The target is the bacterial protein ApaG, from Pseudomonadota: MANQNQNDIKISANAFYLPDQSDEDNDQYVFAYTIKITNLGATAVKLISRHWIITDSEGKVQEVRGVGVVGEQPELKPGESFEYTSGSSLETSVGTMRGTYQMQRADGSRFDATIPEFTLSVPRVLH

The starting binder is an antibody Fv: VH: EVQLVQSGAEVKKPGASVKVSCKASGYNFDKSTIHWVRQAPGQGLEWIGGIIPRYGIPFYRRKFQGRVTMTADTSTSTVYMELSSLRSEDTAVYYCARLIKWFSGAFDYWGQGTLVTVSS VL: DVQVTQSPSSLSASVGDRVTITCRSSQSITYGNGNYYLSWYLHKPGKAPQLLIYEISKRESGVPDRFSGSGSGTDFTLTISSLQPEDFATYYCQQSEGMATTFGQGTKVEIK

Predicted structure:
């Protein structure tokens, strides 16, 4: 039997720049991102914690670890989704985020669900 | 001067819906998120959710997902919060509030509050 | 889930007293990159809440310097160095993570 836990969790991310929350003169670029997590598996899973790897365009890496997401540790029954919006800041106008969620099955076993890398970018103005 | 002005008090029956408005002035409406917080009689403050008006993107506390809808009208600088399937426990003063900035999580300006009473 | 507990739930004090209110989070607060922040509000009946302190220790514009905030990790404090007649109110701490936020249950400061 192939490893079902990684293939059974679908994660999508959509990011957007928040100019009104940024201070570009001081190299503070703020982004929001919306994550949707879907349990495609046959049994319930619980999100326990998160691990983010955030890389700016100068190659500076920041790691973030925390319990839950947005103050919650959601349990997802088969077919259920959880969607949340959160934020991150960079010292450059472009960068990336990737990481994992630490998930727990009903039997207490744990696995990582991979968060596909996505870009944080200030939009260009075209004339 | 920054102001958030809310719609007037509402009396509703259980099972109905209520839509509260919050009109912003004195700042660039597109530049801040607007959040909703309520206080039931004898209770503390409870966060409901918010909206990023520039993108029309709402986000809700999980307790309210499925019953709350937040929208923004940038042409009138107004946000709306609609709560459906009302119960007596939804009787509260509902406040809109402006977020200082994303990562502070703090609300610097508040509306005057809207009393919503749910009774039969 | 993150929980925020205030202590005490109420207190009686006289004008001129030093008042200390504490706020304890069930989860350690991590600064930077938008993870966790703590704020303090004053709330009087019939009025909107008023922001006093944000980002743990930053005083909001127009807030008197008798109000100060401090703390780290899971334990945070609002201090009123010399209580004034207008300070009798209910005080709330607030912890945020991204856009999600949680208020403490409140501390009522009453005249002695």
């Amino acid at each position: 039997m192939a490893n079902q836990n990684q293939n059974d969790i679908k994660i999508s991310a959509n990011a957007f720049y928040l100019p009104d929350q940024s201070d570009e003169d001081n190299d503070q670029y703020v982004f929001a991102y919306t994550i949707k997590i879907t349990n495609l598996g046959a049994t319930a899973v619980k999100l326990i914690s998160r691990h983010w790897i955030i890389t700016d365009s100068e190659g500076k890496v920041q790691e973030v670890r925390g319990v839950g997401v947005v103050g919650e540790q959601p349990e997802l029954k088969p077919g259920e989704s959880f969607e949340y919006t959160s934020g991150s800041s960079l010292e450059t106008s472009v960068g990336t985020m990737r990481g994992t969620y630490q998930m727990q099955r009903a039997d207490g076993s744990r696995f990582d669900a991979t968060i596909p890398e996505f870009t944080l970018s200030v939009p260009r103005v075209l004339h | 001067e920054v102001q958030l002005v809310q719609s007037g008090a509402e009396v509703k029956k259980p099972g109905a819906s209520v839509k509260v408005s919050c009109k912003a002035s004195g700042y660039n409406f597109d530049k801040s998120t607007i959040h909703w917080v309520r206080q039931a009689p004898g209770q503390g403050l409870e966060w409901i959710g918010g909206i990023i008006p520039r993108y029309g993107i709402p986000f809700y506390r999980r307790k309210f997902q499925g019953r709350v809808t937040m929208t923004a009208d940038t042409s009138t600088s107004t946000v709306y919060m609609e709560l459906s399937s009302l119960r007596s426990e939804d009787t509260a003063v509902y406040y809109c509030a402006r977020l200082i900035k994303w990562f502070s999580g703090a609300f610097d300006y508040w509306g005057q509050g809207t009393l919503v009473t749910v009774s039969s | 889930d993150v929980q925020v507990t205030q202590s005490p739930s109420s207190l009686s004090a006289s004008v001129g007293d030093r008042v200390t209110i504490t706020c304890r989070s069930s989860q350690s607060i991590t600064y930077g990159n938008g993870n966790y922040y703590l704020s303090w509000y004053l709330h009087k009946p019939g009025k909107a809440p008023q922001l006093l302190i944000y980002e743990i220790s930053k005083r909001e514009s127009g807030v008197p310097d008798r109000f100060s905030g401090s703390g780290s990790g899971t334990d945070f404090t609002l201090t009123i160095s010399s209580l004034q007649p207008e300070d009798f109110a209910t005080y709330y701490c607030q912890q945020s993570e991204g856009m999600a936020t949680t208020f403490g249950q409140g501390t009522k400061v009453e005249i002695k």

The site is a stretch of ApaG's β-strands, including F16, V30 and T85 to S89, bordered by a short helix at P19 to Q21 and a loop from V69 to L76. Target residues carry no prefix, while H: and L: mark the binder's heavy and light chains, each numbered sequentially. At the start, the heavy chain's CDR-H2 loop lies against F16, CDR-H3 covers the surface around L18, V30 and G87, and the light chain meets R50, V70 and G71.

All structures and outcomes here are computed predictions, with no binding measured. Each trial compares a mutation with the reference, the best design up to that point.

Trial 1: What does H:F103H do in CDR-H3?

Result: Predicted binding is weaker. The phenylalanine rests against V30 and the strand from G87 to S89, whereas the histidine variant cannot be placed reliably. A smaller, more polar ring probably suits this patch less well, though its own contacts are unknown.

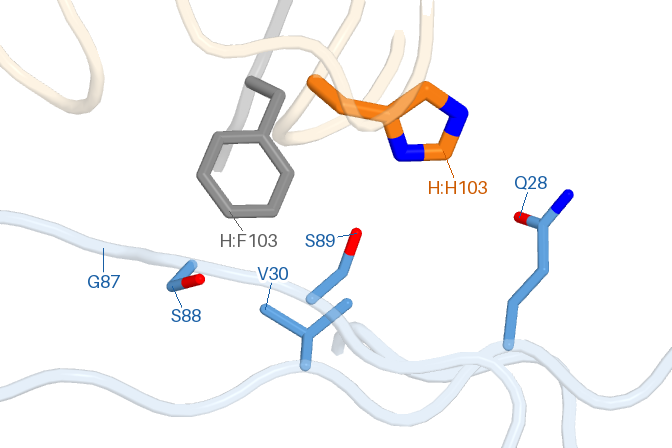
H:F103H near V30 and G87 to S89, with the old side chain in gray, the new one in orange and target residues in blue. Throughout, dashed lines are the polar contacts of just the one model drawn; the text follows the consensus of the predictions, so the two can differ.

Trial 2: How does L:A100R fare in CDR-L3?

Result: Predicted binding is about the same. Alanine touches V70. Arginine keeps that contact, adds a hydrogen bond to the V70 backbone and forms a salt bridge with E72. The cost of ordering a long side chain and stripping away its water may offset these additions.

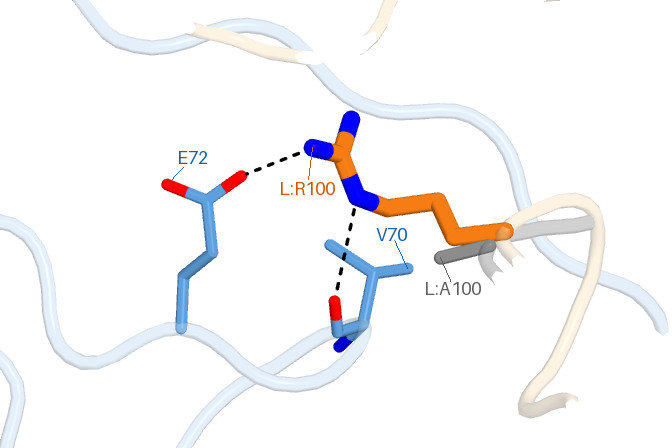
L:A100R beside V70 and E72.

Trial 3: What follows from H:I52D in CDR-H2?

Result: The mutation is expected to hurt. Isoleucine only grazes L18, and with aspartate the modelled complex is too uncertain to read. One plausible cause is that a charged group is poorly accommodated so near a hydrophobic target residue.

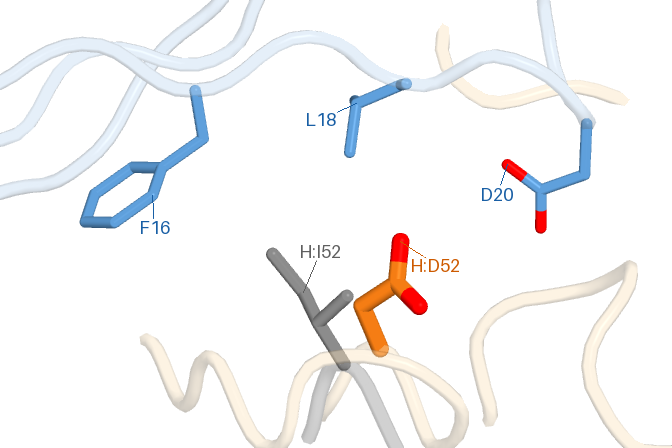
H:I52D with F16, L18 and D20.

Trial 4: What about H:I52L at the same position?

Result: Little change in binding is expected, so isoleucine stays. Leucine lies against both F16 and L18, making fuller contact than isoleucine with no evident gain. Together with the aspartate trial, this suggests that nonpolar character matters more here than exact shape.

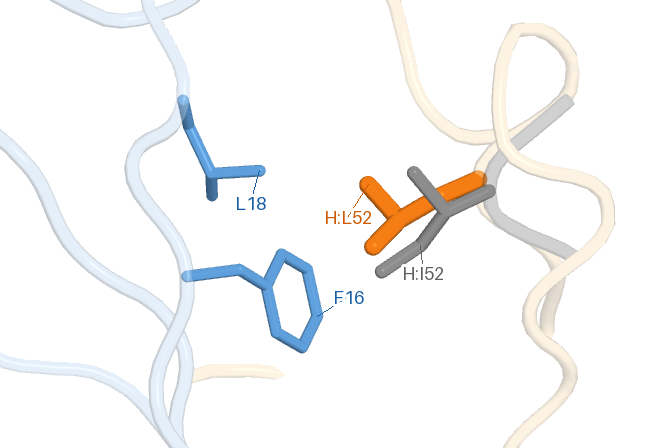
H:I52L next to F16 and L18.

Trial 5: Does H:I57L, farther along CDR-H2, make a difference?

Result: Predicted binding is stronger, and H:I57L enters the reference. Both isomers contact F16, but with leucine in place, nearby H:F59 also settles against T85. Moving the side chain's branch away from the backbone may let this part of the binder sit more closely on the strands.

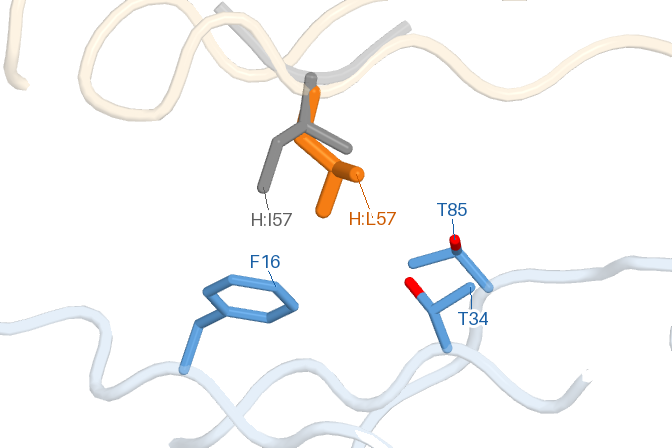
H:I57L with F16, T34 and T85.

Trial 6: What is the effect of L:E97N in CDR-L3?

Result: It weakens predicted binding. Glutamate forms a salt bridge with R50, leans on V70 and accepts a hydrogen bond from the G71 backbone. Asparagine holds no lasting contact with the target, perhaps because it is too short to reach the loop.

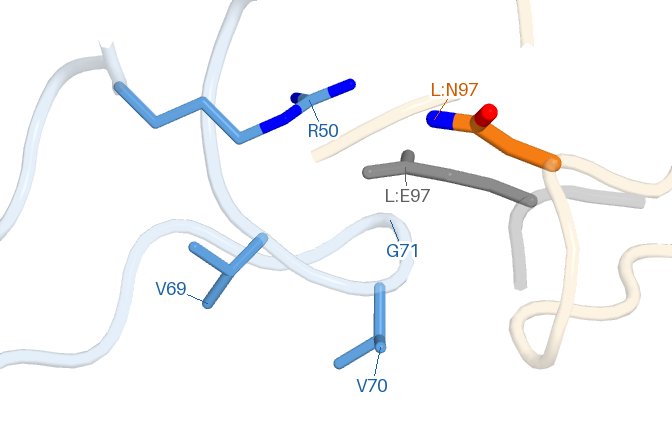
L:E97N near R50, V70 and G71.

Trial 7: How does L:M99S, in the same loop, compare with the reference?

Result: It is expected to help, and is carried forward alongside H:I57L. Methionine simply rests on T85. Serine keeps that contact and hydrogen-bonds to the T85 backbone through both its own backbone and its hydroxyl, while H:I52 gains contact with L18. The small polar residue seems to let CDR-L3 approach closely enough to pair with the target strand.

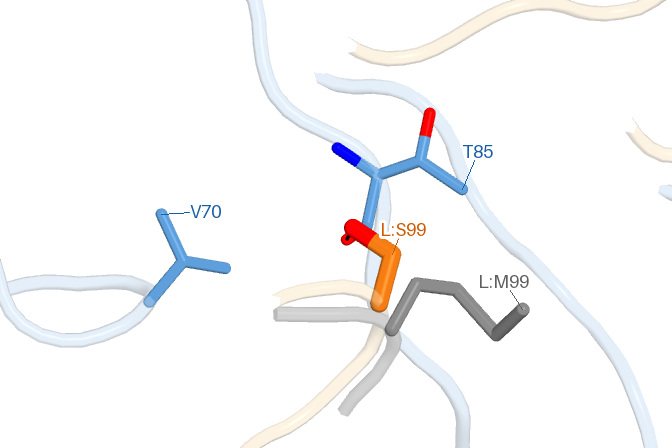
L:M99S beside V70 and T85.

Trial 8: What happens when H:R54E reverses a charge in CDR-H2?

Result: Predicted binding hardly moves, and the reference stands. Arginine lies against P19 and forms a salt bridge with D20, whereas glutamate merely brushes P19. The bridge apparently contributes little, as is common for charge pairs that compete with water.

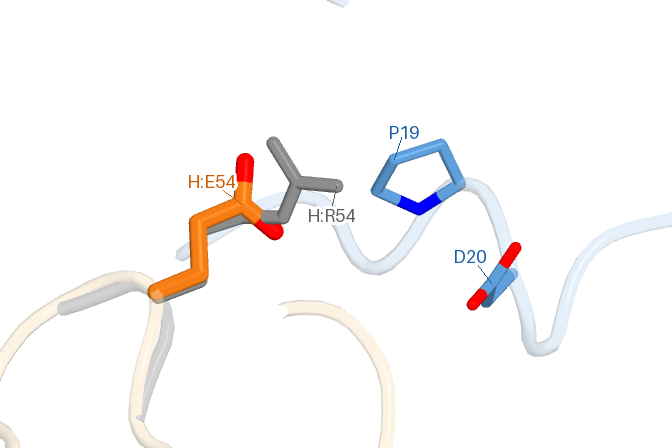
H:R54E beside P19 and D20.

Trial 9: What does L:E97Y do?

Result: Predicted binding is much weaker. In place of glutamate's salt bridge, packing and hydrogen bond, tyrosine makes only glancing contact with R50, V70 and G71. The binder shifts on the target: L:D1 loses its hydrogen bond to Q73, and L:S99 loses its backbone pairing and packing with T85. The ring is probably too bulky to fit without displacing the light chain.

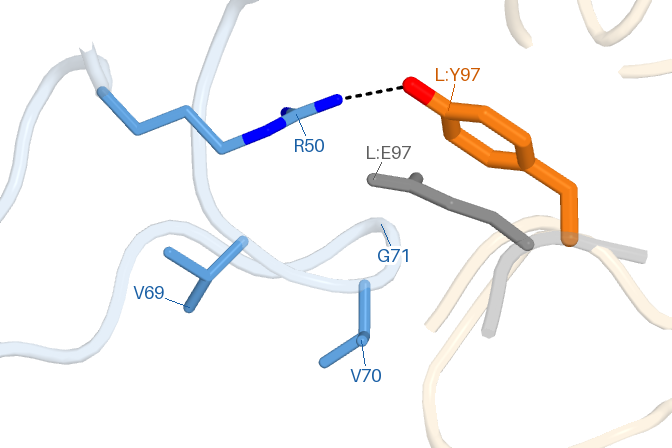
L:E97Y with R50 and V69 to G71.

Trial 10: Does L:G32R in CDR-L1 change anything?

Result: The expected effect is neutral. Glycine is just within reach of V64, and arginine finds no stable partner on the target. The position appears too peripheral for the added side chain to matter.

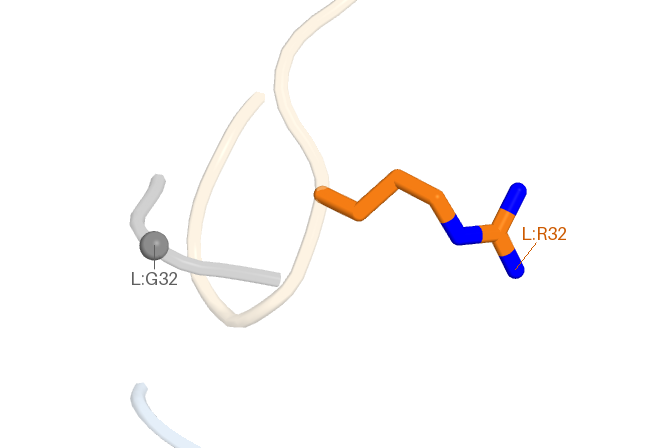
L:G32R, with the old binder laid onto the new pose and no target residue near enough to draw.

Trial 11: How does L:E97L fare?

Result: Predicted binding is roughly level with the reference, which keeps its glutamate. Leucine sits against V70 and G71 without the R50 salt bridge or the G71 hydrogen bond, and L:D1 loses its bond to Q73. The charge therefore looks dispensable. Across asparagine, tyrosine and leucine, the likeliest requirement is a side chain that reaches the V70 loop without crowding it.

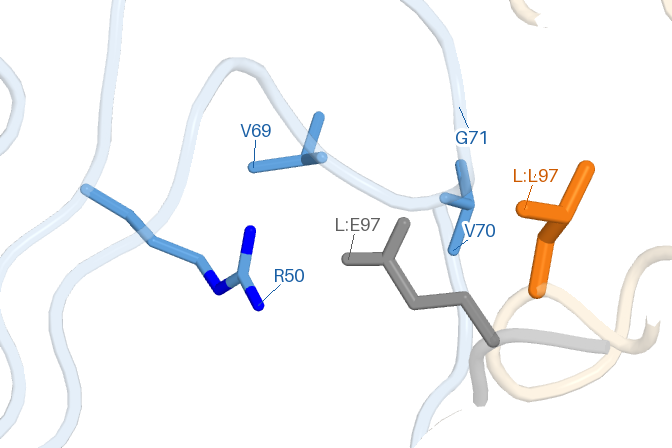
L:E97L near R50, V70 and G71.

Trial 12: What comes of H:Y55L in CDR-H2?

Result: This mutation is expected to hurt. Tyrosine lies against F16 and hydrogen-bonds to the backbone of Y17. Leucine preserves contact with F16 but has no group to make that bond. The missing hydroxyl, the missing ring or both could account for the loss.

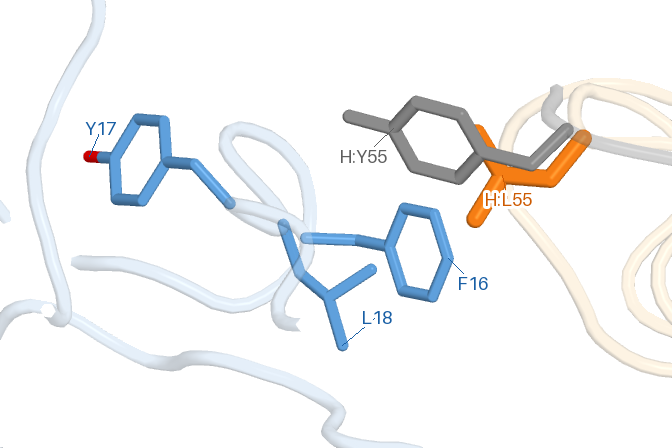
H:Y55L with F16, Y17 and L18.

Trial 13: What is the effect of H:T33F in CDR-H1?

Result: It strengthens predicted binding, and the reference becomes H:T33F + H:I57L + L:M99S. Threonine has no consistent contact with the target, while phenylalanine reaches L18 and Q21. The backbone of H:I100 also gains a hydrogen bond to Q21, although L:D1 loses its bond to Q73. The ring likely fills space left empty beside the short helix, and may steady CDR-H3 there.

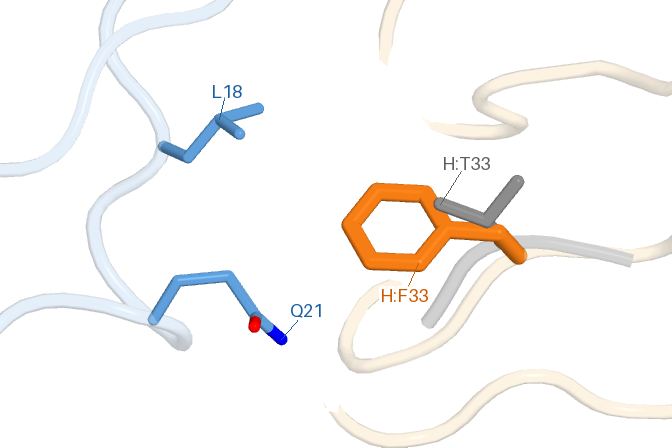
H:T33F beside L18 and Q21.

Trial 14: What does L:G98R do in CDR-L3?

Result: Predicted binding is weaker. Glycine skims V70, T85 and S86. Arginine reaches G87 and hydrogen-bonds to its backbone, and further contacts appear between H:F103 and S89 and between L:D1 and Q73. However, neighbouring L:S99 loses its backbone pairing and packing with T85, which seem to be worth more than everything gained.

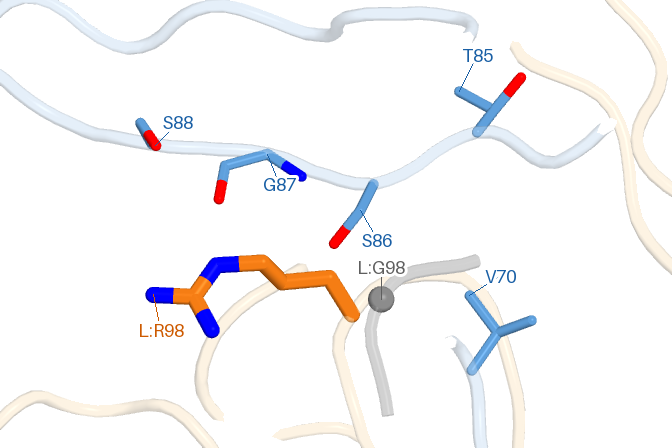
L:G98R with V70 and T85 to S88.

Trial 15: Does H:P53I in CDR-H2 make a difference?

Result: Predicted binding is essentially unchanged, so proline remains. Neither residue engages the target in a sustained way. The hydrogen bond from L:D1 to Q73 returns without clear benefit, which suggests that it is a minor part of the interface.

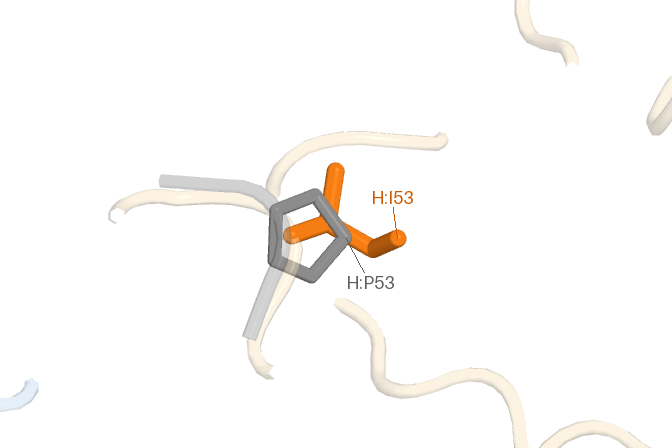
H:P53I, with no target residue close enough to show.

Trial 16: How does H:Y55M compare with the reference?

Result: Weaker binding is predicted. Methionine touches F16 and L18 but lacks tyrosine's hydrogen bond to Y17. Nearby, H:F33 comes away from L18 and H:R54 from P19. New hydrogen bonds from L:D1 to Q73 and from L:N33 to Q62 and S89 do not make up the difference. As with leucine, hydrophobic contact alone appears unable to replace tyrosine.

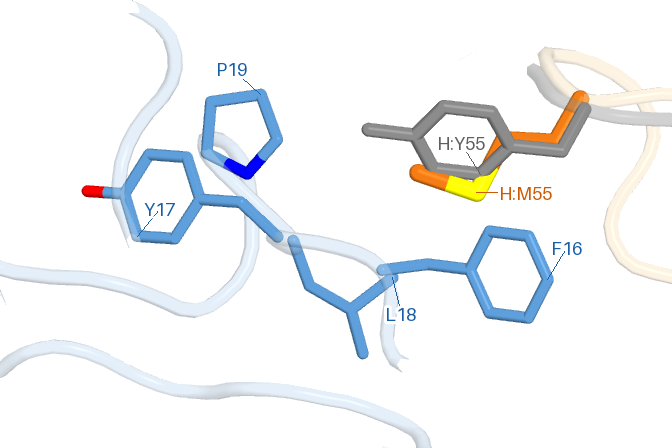
H:Y55M with F16, Y17, L18 and P19.

Trial 17: What happens with H:L57F?

Result: It is expected to hurt greatly. Phenylalanine contacts F16 as leucine does, and H:I52 now touches F16 too. But packing is lost between H:F33 and L18, H:R54 and P19, and H:F59 and T85. The larger ring may act as a wedge, holding its own contact while lifting the surrounding heavy-chain residues away.

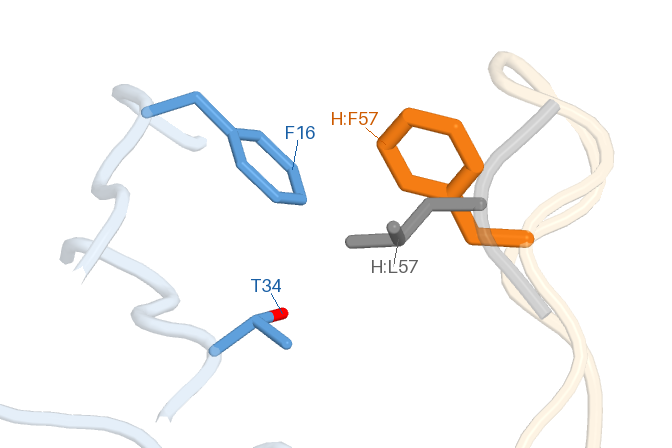
H:L57F beside F16 and T34.

Which design is best overall?

It is H:T33F + H:I57L + L:M99S, with predicted binding far stronger than at the start and a confidently modelled interface: VH: EVQLVQSGAEVKKPGASVKVSCKASGYNFDKSFIHWVRQAPGQGLEWIGGIIPRYGLPFYRRKFQGRVTMTADTSTSTVYMELSSLRSEDTAVYYCARLIKWFSGAFDYWGQGTLVTVSS VL: DVQVTQSPSSLSASVGDRVTITCRSSQSITYGNGNYYLSWYLHKPGKAPQLLIYEISKRESGVPDRFSGSGSGTDFTLTISSLQPEDFATYYCQQSEGSATTFGQGTKVEIK

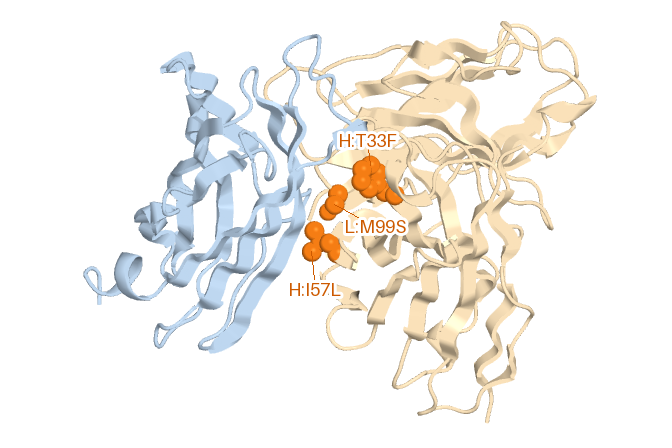
The whole final complex, with ApaG in pale blue, the binder in pale orange and the side chains of H:T33F + H:I57L + L:M99S as orange spheres.

What does ApaG want from a binder?

Around F16 to Q21, the predictions favor hydrophobic side chains of well-matched size. Phenylalanine at H:33 covers L18 and Q21, tyrosine at H:55 combines contact with F16 and a hydrogen bond to Y17, and leucine at H:57 does better than isoleucine and far better than phenylalanine. Either isoleucine or leucine serves at H:52. On the strands, phenylalanine is preferred to histidine at H:103. H:W102 spans the surface from L18 and Q21 to G87, although no trial tests its contribution.

On the light chain, the predictions favor a close approach of CDR-L3 to T85, with serine at L:99 bonding to the target backbone and glycine retained beside it at L:98. L:97 is best filled by a medium-sized residue that reaches V70 and G71, either glutamate or leucine.

They disfavor bulky replacements at H:57, L:97 and L:98, aspartate at H:52, the shorter asparagine at L:97, and leucine or methionine at H:55. Adding a salt bridge to E72 or giving one up at D20 or R50 can leave predicted binding unchanged, so close fit and hydrogen bonds to the target backbone appear to count for more than charge pairing at this site.